Designing a minibinder against a Sesamum S-protein homolog

The most distinctive residue of this site is a phenylalanine, an aromatic ring displayed on a target loop between two aspartates. The target is an S-protein homolog from Sesamum, possibly a single domain of it, and the binder is a helical protein of 90 residues.

Target sequence: MSPPKFFHTCLPFLLLSVLLQTNPSQQLDCVFTPQFTVRVTNNLPLYTGPLRLHCASKDDDLGFHSISLFGEFKWSFCDRFVGDTLFFCHLWWDARNGTKTKQFDVFKSEWSPRCVSRVCNWAANEDGVYFTGYNPPQQWQKRYNWENEAI

Starting binder: NKLNLSDEEWDELIRMQMEFRRQMRALRRRFARKAGASADASEEEVEAALENLSPEEQRRLMREMMELIARNMRKMLAYIEERLEEKRQQ

All structures and binding effects here are computed by a model, not measured.

That phenylalanine is the target's Phe81, flanked by Asp79 and Asp84. The binder's first helix runs past this loop and the target's Phe32, Pro34 and Arg118, while its third helix meets Phe32, Phe81 and Leu15. Each mutant is built from the running best, initially the starting design, and compared with it. Replacements are always in the binder.

1. Replacing methionine 18 with glutamine is predicted to be neutral. The methionine rests against the target's Glu110 and Pro113. Glutamine keeps Pro113 and trades the Glu110 contact for a hydrogen bond to the backbone of Ser109, apparently an even exchange. The starting design remains the running best.

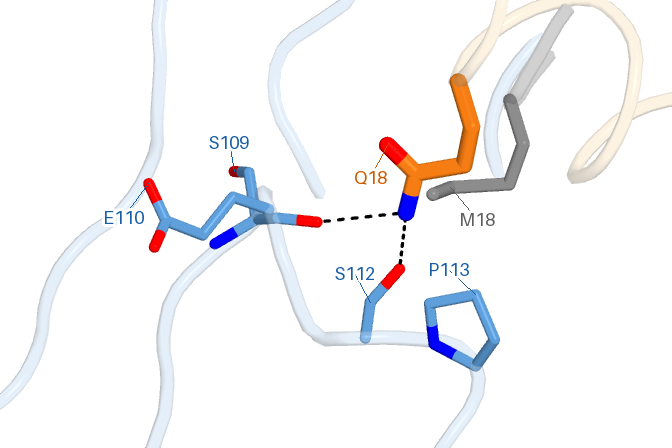
Methionine 18 to glutamine near Ser109, Glu110 and Pro113, with the old side chain gray, the new one orange and target residues blue. The close-ups each come from a single predicted structure, whose polar contacts are dashed; the description keeps to bonds found in a majority of the models.

2. Arginine 74 to histidine ranks about the same and is not kept. Arginine only grazes the target's Phe7, and histidine only grazes His8 and Pro12, so little seems to be at stake.

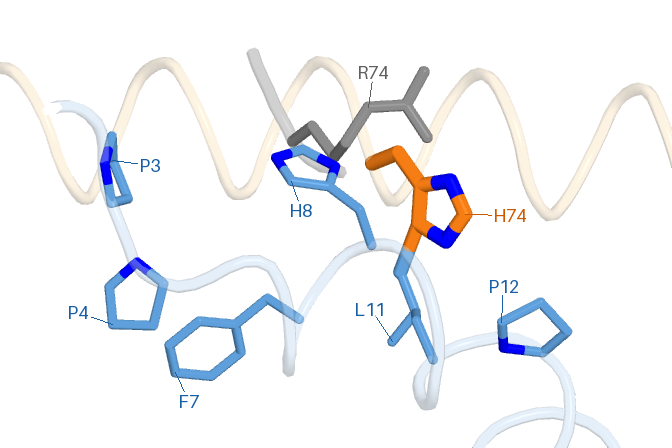
Arginine 74 to histidine, with the target's Phe7, His8 and Pro12.

3. Tyrosine replaces tryptophan 10 and aspartate replaces glutamate 43; the mutant ranks worse and is dropped. The broad tryptophan ring covers the target's Phe32, Thr33 and Pro34, whereas tyrosine finds no lasting partner. Asp43, on the second helix, comes near the like charge of the target's Glu110. Either could contribute.

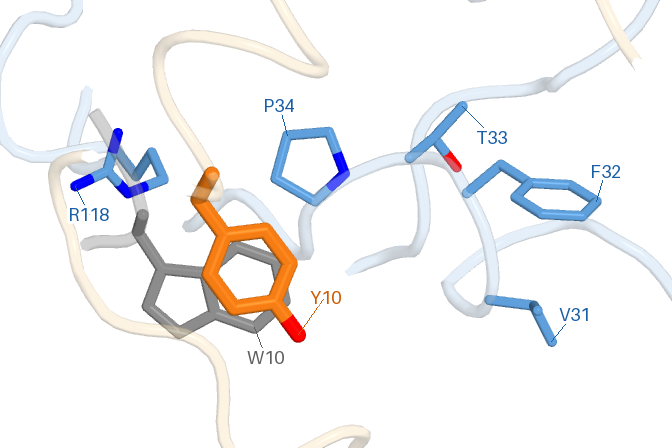
Tryptophan 10 to tyrosine, with the target's Phe32, Thr33 and Pro34.

4. Arginine 21 to threonine, glutamate 67 to glutamine and methionine 73 to phenylalanine are together predicted to be strongly deleterious. The model cannot place this mutant reliably. In the running best, Arg21 forms salt bridges with the target's Asp79 and Asp84 and hydrogen bonds to the backbone of Arg80 and Gly83; short, uncharged threonine could hardly do the same. Met73 lies against the target's Leu14, Leu28 and Phe81, where a rigid ring might also fit badly. Glu67 has no regular partner. Nothing is kept.

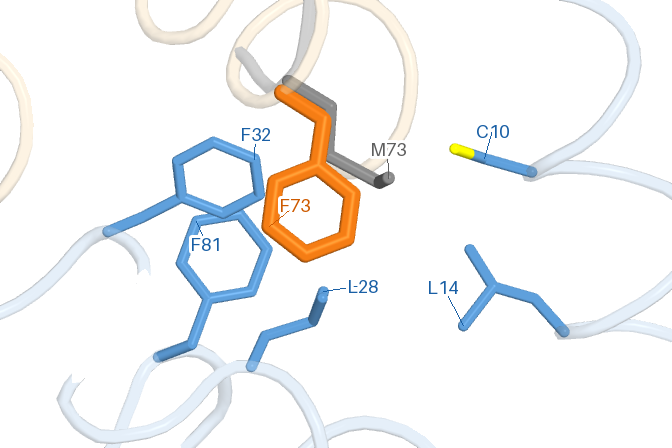
Methionine 73 to phenylalanine, laid onto the earlier pose, with the target's Leu14, Leu28 and Phe81.

5. With leucine 13 to isoleucine, methionine 66 to valine and isoleucine 69 to asparagine, the design ranks worse and is set aside. Position 13 brushes the target's Phe32 either way. Position 66 moves from the target's Leu15 to Leu19, and position 69 puts a polar amide by Phe81 while losing its light touch on Val82. Reduced hydrophobic cover is a plausible cause.

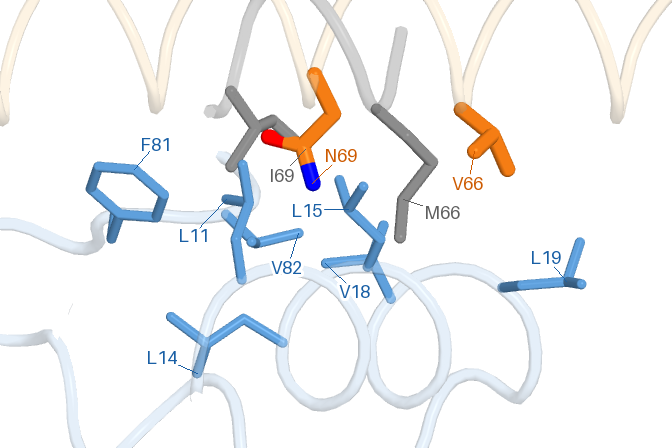
Methionine 66 to valine and isoleucine 69 to asparagine, with the target's Leu15, Leu19, Phe81 and Val82.

6. Tryptophan 10 to tyrosine, on its own, is predicted to be deleterious. The smaller ring retains the target's Pro34 but gives up Phe32 and Thr33, which probably explains the cost in this background. Tryptophan stays.

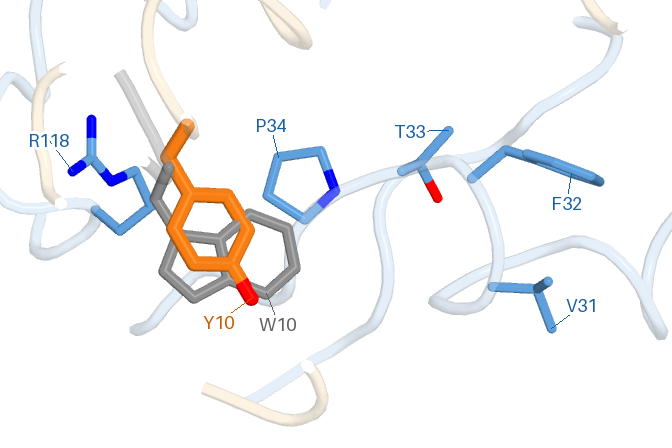
Tryptophan 10 to tyrosine, beside the target's Phe32, Thr33 and Pro34.

7. Aspartate 11 to tryptophan, phenylalanine 20 to methionine and arginine 21 to glutamate give a mutant that ranks far worse. Its placement is too uncertain to read. It removes Asp11's salt bridge to the target's Arg118 and the ring that skims Phe81, and a glutamate at 21 would face the target's aspartates, where repulsion is expected. The mutant is discarded.

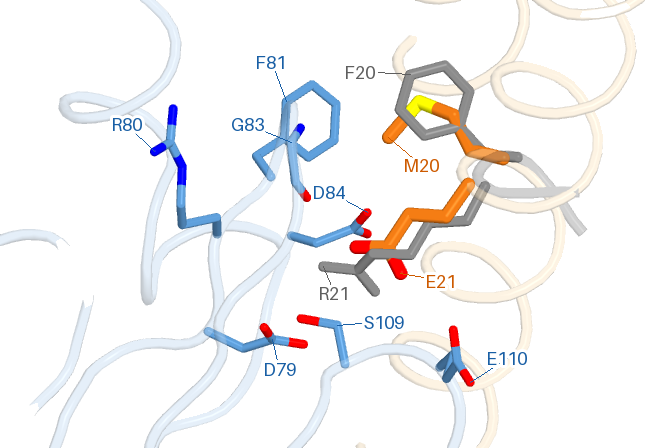
Arginine 21 to glutamate and phenylalanine 20 to methionine, laid onto the earlier pose, with the target's Asp79, Phe81 and Asp84.

8. Changing aspartate 11 to lysine, arginine 21 to tyrosine and alanine 78 to leucine is predicted to be highly deleterious, so the running best stands. No trustworthy arrangement emerges. Lysine would bring positive charge to the target's Arg118, and tyrosine cannot form salt bridges with Asp79 and Asp84. Ala78 is only a marginal neighbor of the target's Phe7.

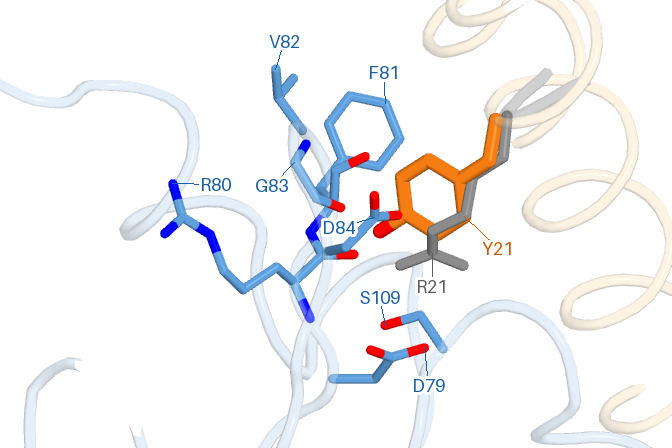
Arginine 21 to tyrosine, laid onto the earlier pose, with the target's Asp79, Arg80, Gly83 and Asp84.

9. Asparagine 72 to glutamine is predicted to be beneficial. Asparagine hardly reaches the target's Phe81; glutamine, one methylene longer, lies against it. The binder's Ile69 also gains the target's Leu15, and Met73 gains Phe32, suggesting that the third helix seats more closely. This mutant becomes the running best.

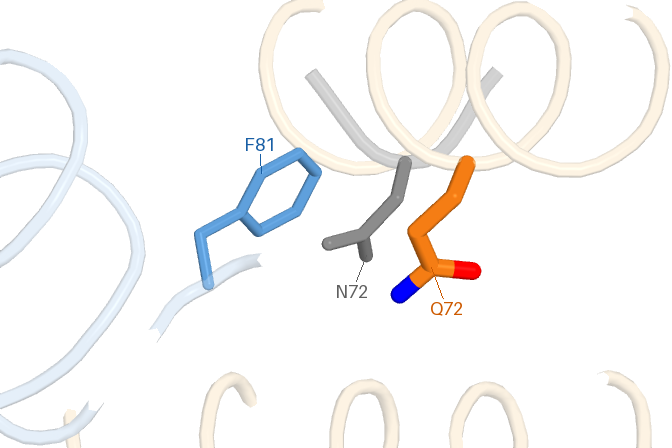
Asparagine 72 to glutamine, with the target's Phe81.

10. Tryptophan 10 to tyrosine, paired with glutamate 81 to alanine, ranks worse and is not adopted. Trp10 now spans the target's Thr33, Pro34 and Arg118, of which tyrosine keeps only Pro34. Alanine loses the contact that the binder's Glu81 makes with the target's Pro4. The binder also shifts, shedding contacts with the target's Leu15 and Leu19.

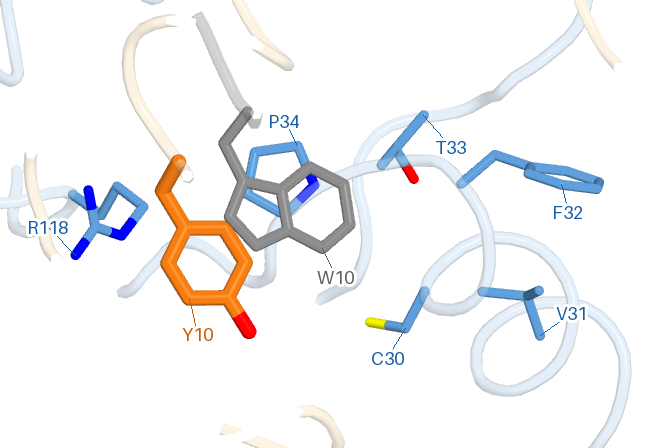
Tryptophan 10 to tyrosine, with the target's Thr33, Pro34 and Arg118.

11. Leucine 13 to isoleucine with glutamate 43 to aspartate ranks better and becomes the running best. The contacts do not explain why: position 13 still just brushes the target's Phe32, and position 43 has no stable partner. Both replacements appeared earlier in poorer mutants, so a group's result need not describe each member.

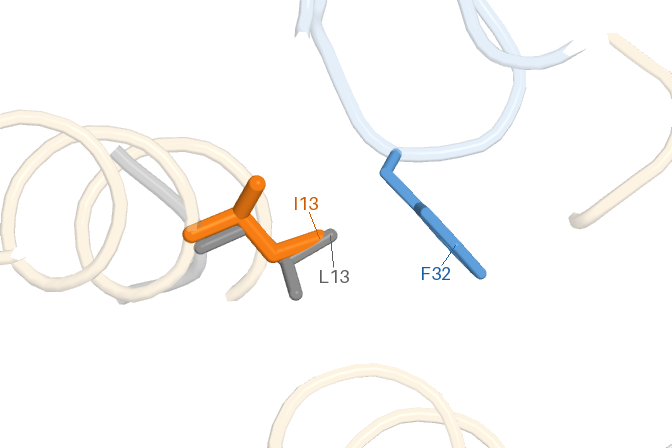
Leucine 13 to isoleucine, with the target's Phe32.

12. The prediction for aspartate 7 to tyrosine plus arginine 74 to leucine is deleterious, and neither is retained. Tyrosine still touches the target's Arg118 but cannot supply the aspartate's salt bridge. Leucine loses the target's Phe7, which Arg74 leans on in this background. The lost charge pair may matter, though it is not tested alone.

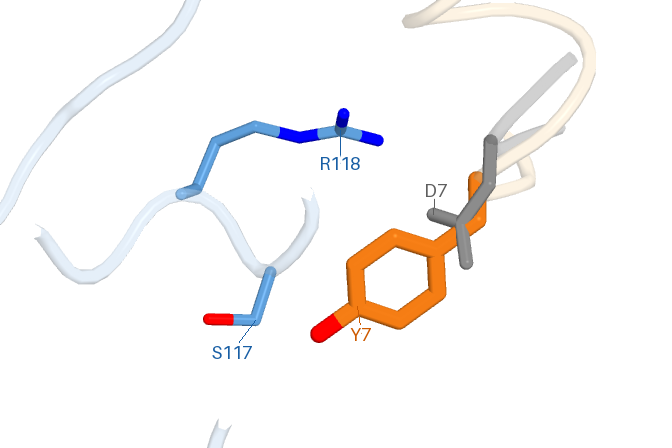
Aspartate 7 to tyrosine, with the target's Ser117 and Arg118.

13. Arginine 21 to methionine with isoleucine 69 to alanine ranks far worse and is rejected. Methionine reaches the target's Gly83, Ser109 and Glu110, but the arginine's salt bridges and backbone hydrogen bonds are gone, suggesting that length cannot substitute for charge and hydrogen bond donors. Alanine also gives up the target's Val82.

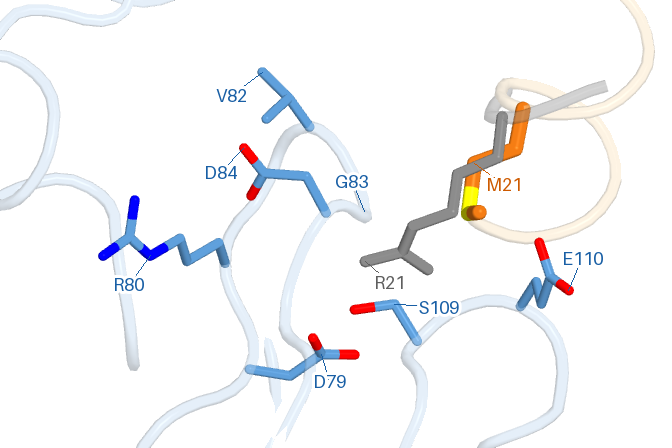
Arginine 21 to methionine, with the target's Asp79, Gly83, Asp84, Ser109 and Glu110.

14. Tryptophan 10 to tyrosine, methionine 76 to valine and isoleucine 80 to lysine are jointly predicted to be beneficial. This time tyrosine holds the target's Arg118 as well as Pro34, and valine preserves the contact with Phe32. Lysine exchanges isoleucine's contact with Phe32 for a hydrogen bond to the backbone of the target's Val31. The binder's Ile13 gains Pro34, and Gln17 gains a bond to the backbone of Arg80. These additions may offset the smaller ring, but no single replacement can be credited. All three enter the running best.

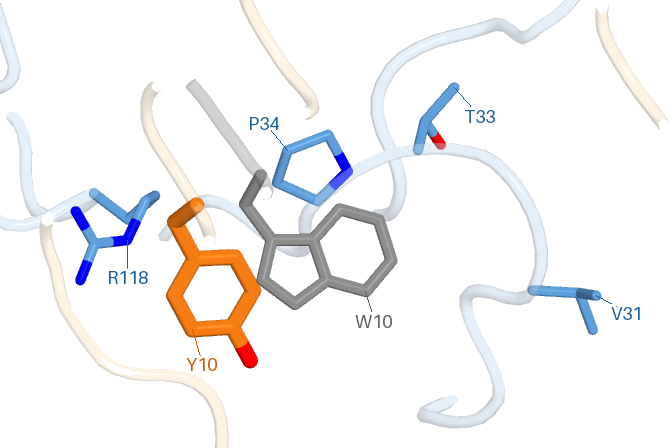
Tryptophan 10 to tyrosine, with the target's Val31, Thr33, Pro34 and Arg118.

15. Glutamine 17 to isoleucine, arginine 21 to tyrosine and valine 76 to tryptophan rank far worse together and are not kept. The model finds no dependable way to seat the binder. Isoleucine's side chain cannot reproduce Gln17's hydrogen bonds to the backbone of the target's Arg80 and Phe81, tyrosine lacks Arg21's charge, and tryptophan may crowd the target's Phe32.

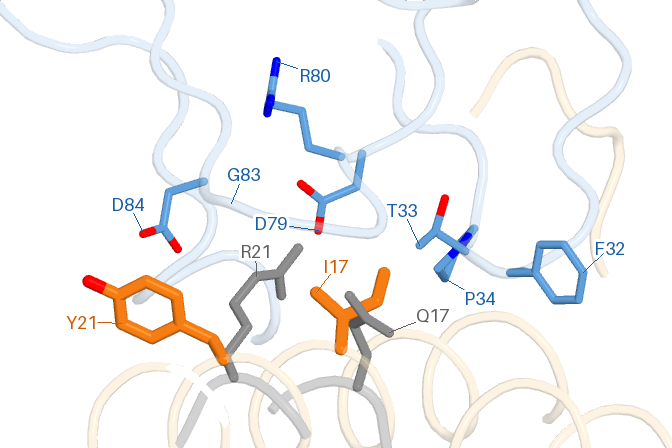
Glutamine 17 to isoleucine and arginine 21 to tyrosine, laid onto the earlier pose, with the target's Thr33, Asp79, Arg80 and Asp84.

The overall best is mutant 14, which ranks far better than the start and has a confidently predicted interface. Its replacements are Tyr10, Ile13, Asp43, Gln72, Val76 and Lys80.

Final binder: NKLNLSDEEYDEIIRMQMEFRRQMRALRRRFARKAGASADASDEEVEAALENLSPEEQRRLMREMMELIARQMRKVLAYKEERLEEKRQQ

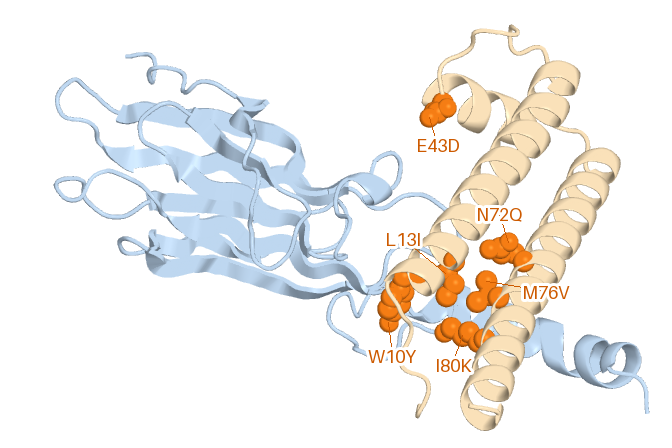
The final complex, with the target pale blue, the binder pale orange and side chains that differ from the start as orange spheres.

The predictions favor a binder that meets both the polar and the hydrophobic character of the target's Phe81 loop. Arginine at binder position 21 pairs with Asp79 and Asp84 and, with Gln17, hydrogen bonds to the loop's backbone. Every mutant lacking it ranks far worse, although each carries other replacements too. The binder's Phe20, Ile69, Gln72 and Met73 surround the Phe81 ring, and the longer amide at 72 is the only gain isolated in a single replacement.

Beyond that loop, the favored design covers the target's Phe32 with hydrophobic residues at 73, 76 and 77, and Leu15 with those at 66 and 69. Positions 10, 13 and 14 cover Pro34, Asp7 pairs with Arg118, and Lys80 reaches the backbone of Val31. Position 10 suits an aromatic ring, with tyrosine succeeding only alongside Val76 and Lys80. The predictions argue against losing the arginine at 21 and, more tentatively, against removing the acidic residues facing Arg118 or making position 69 small or polar.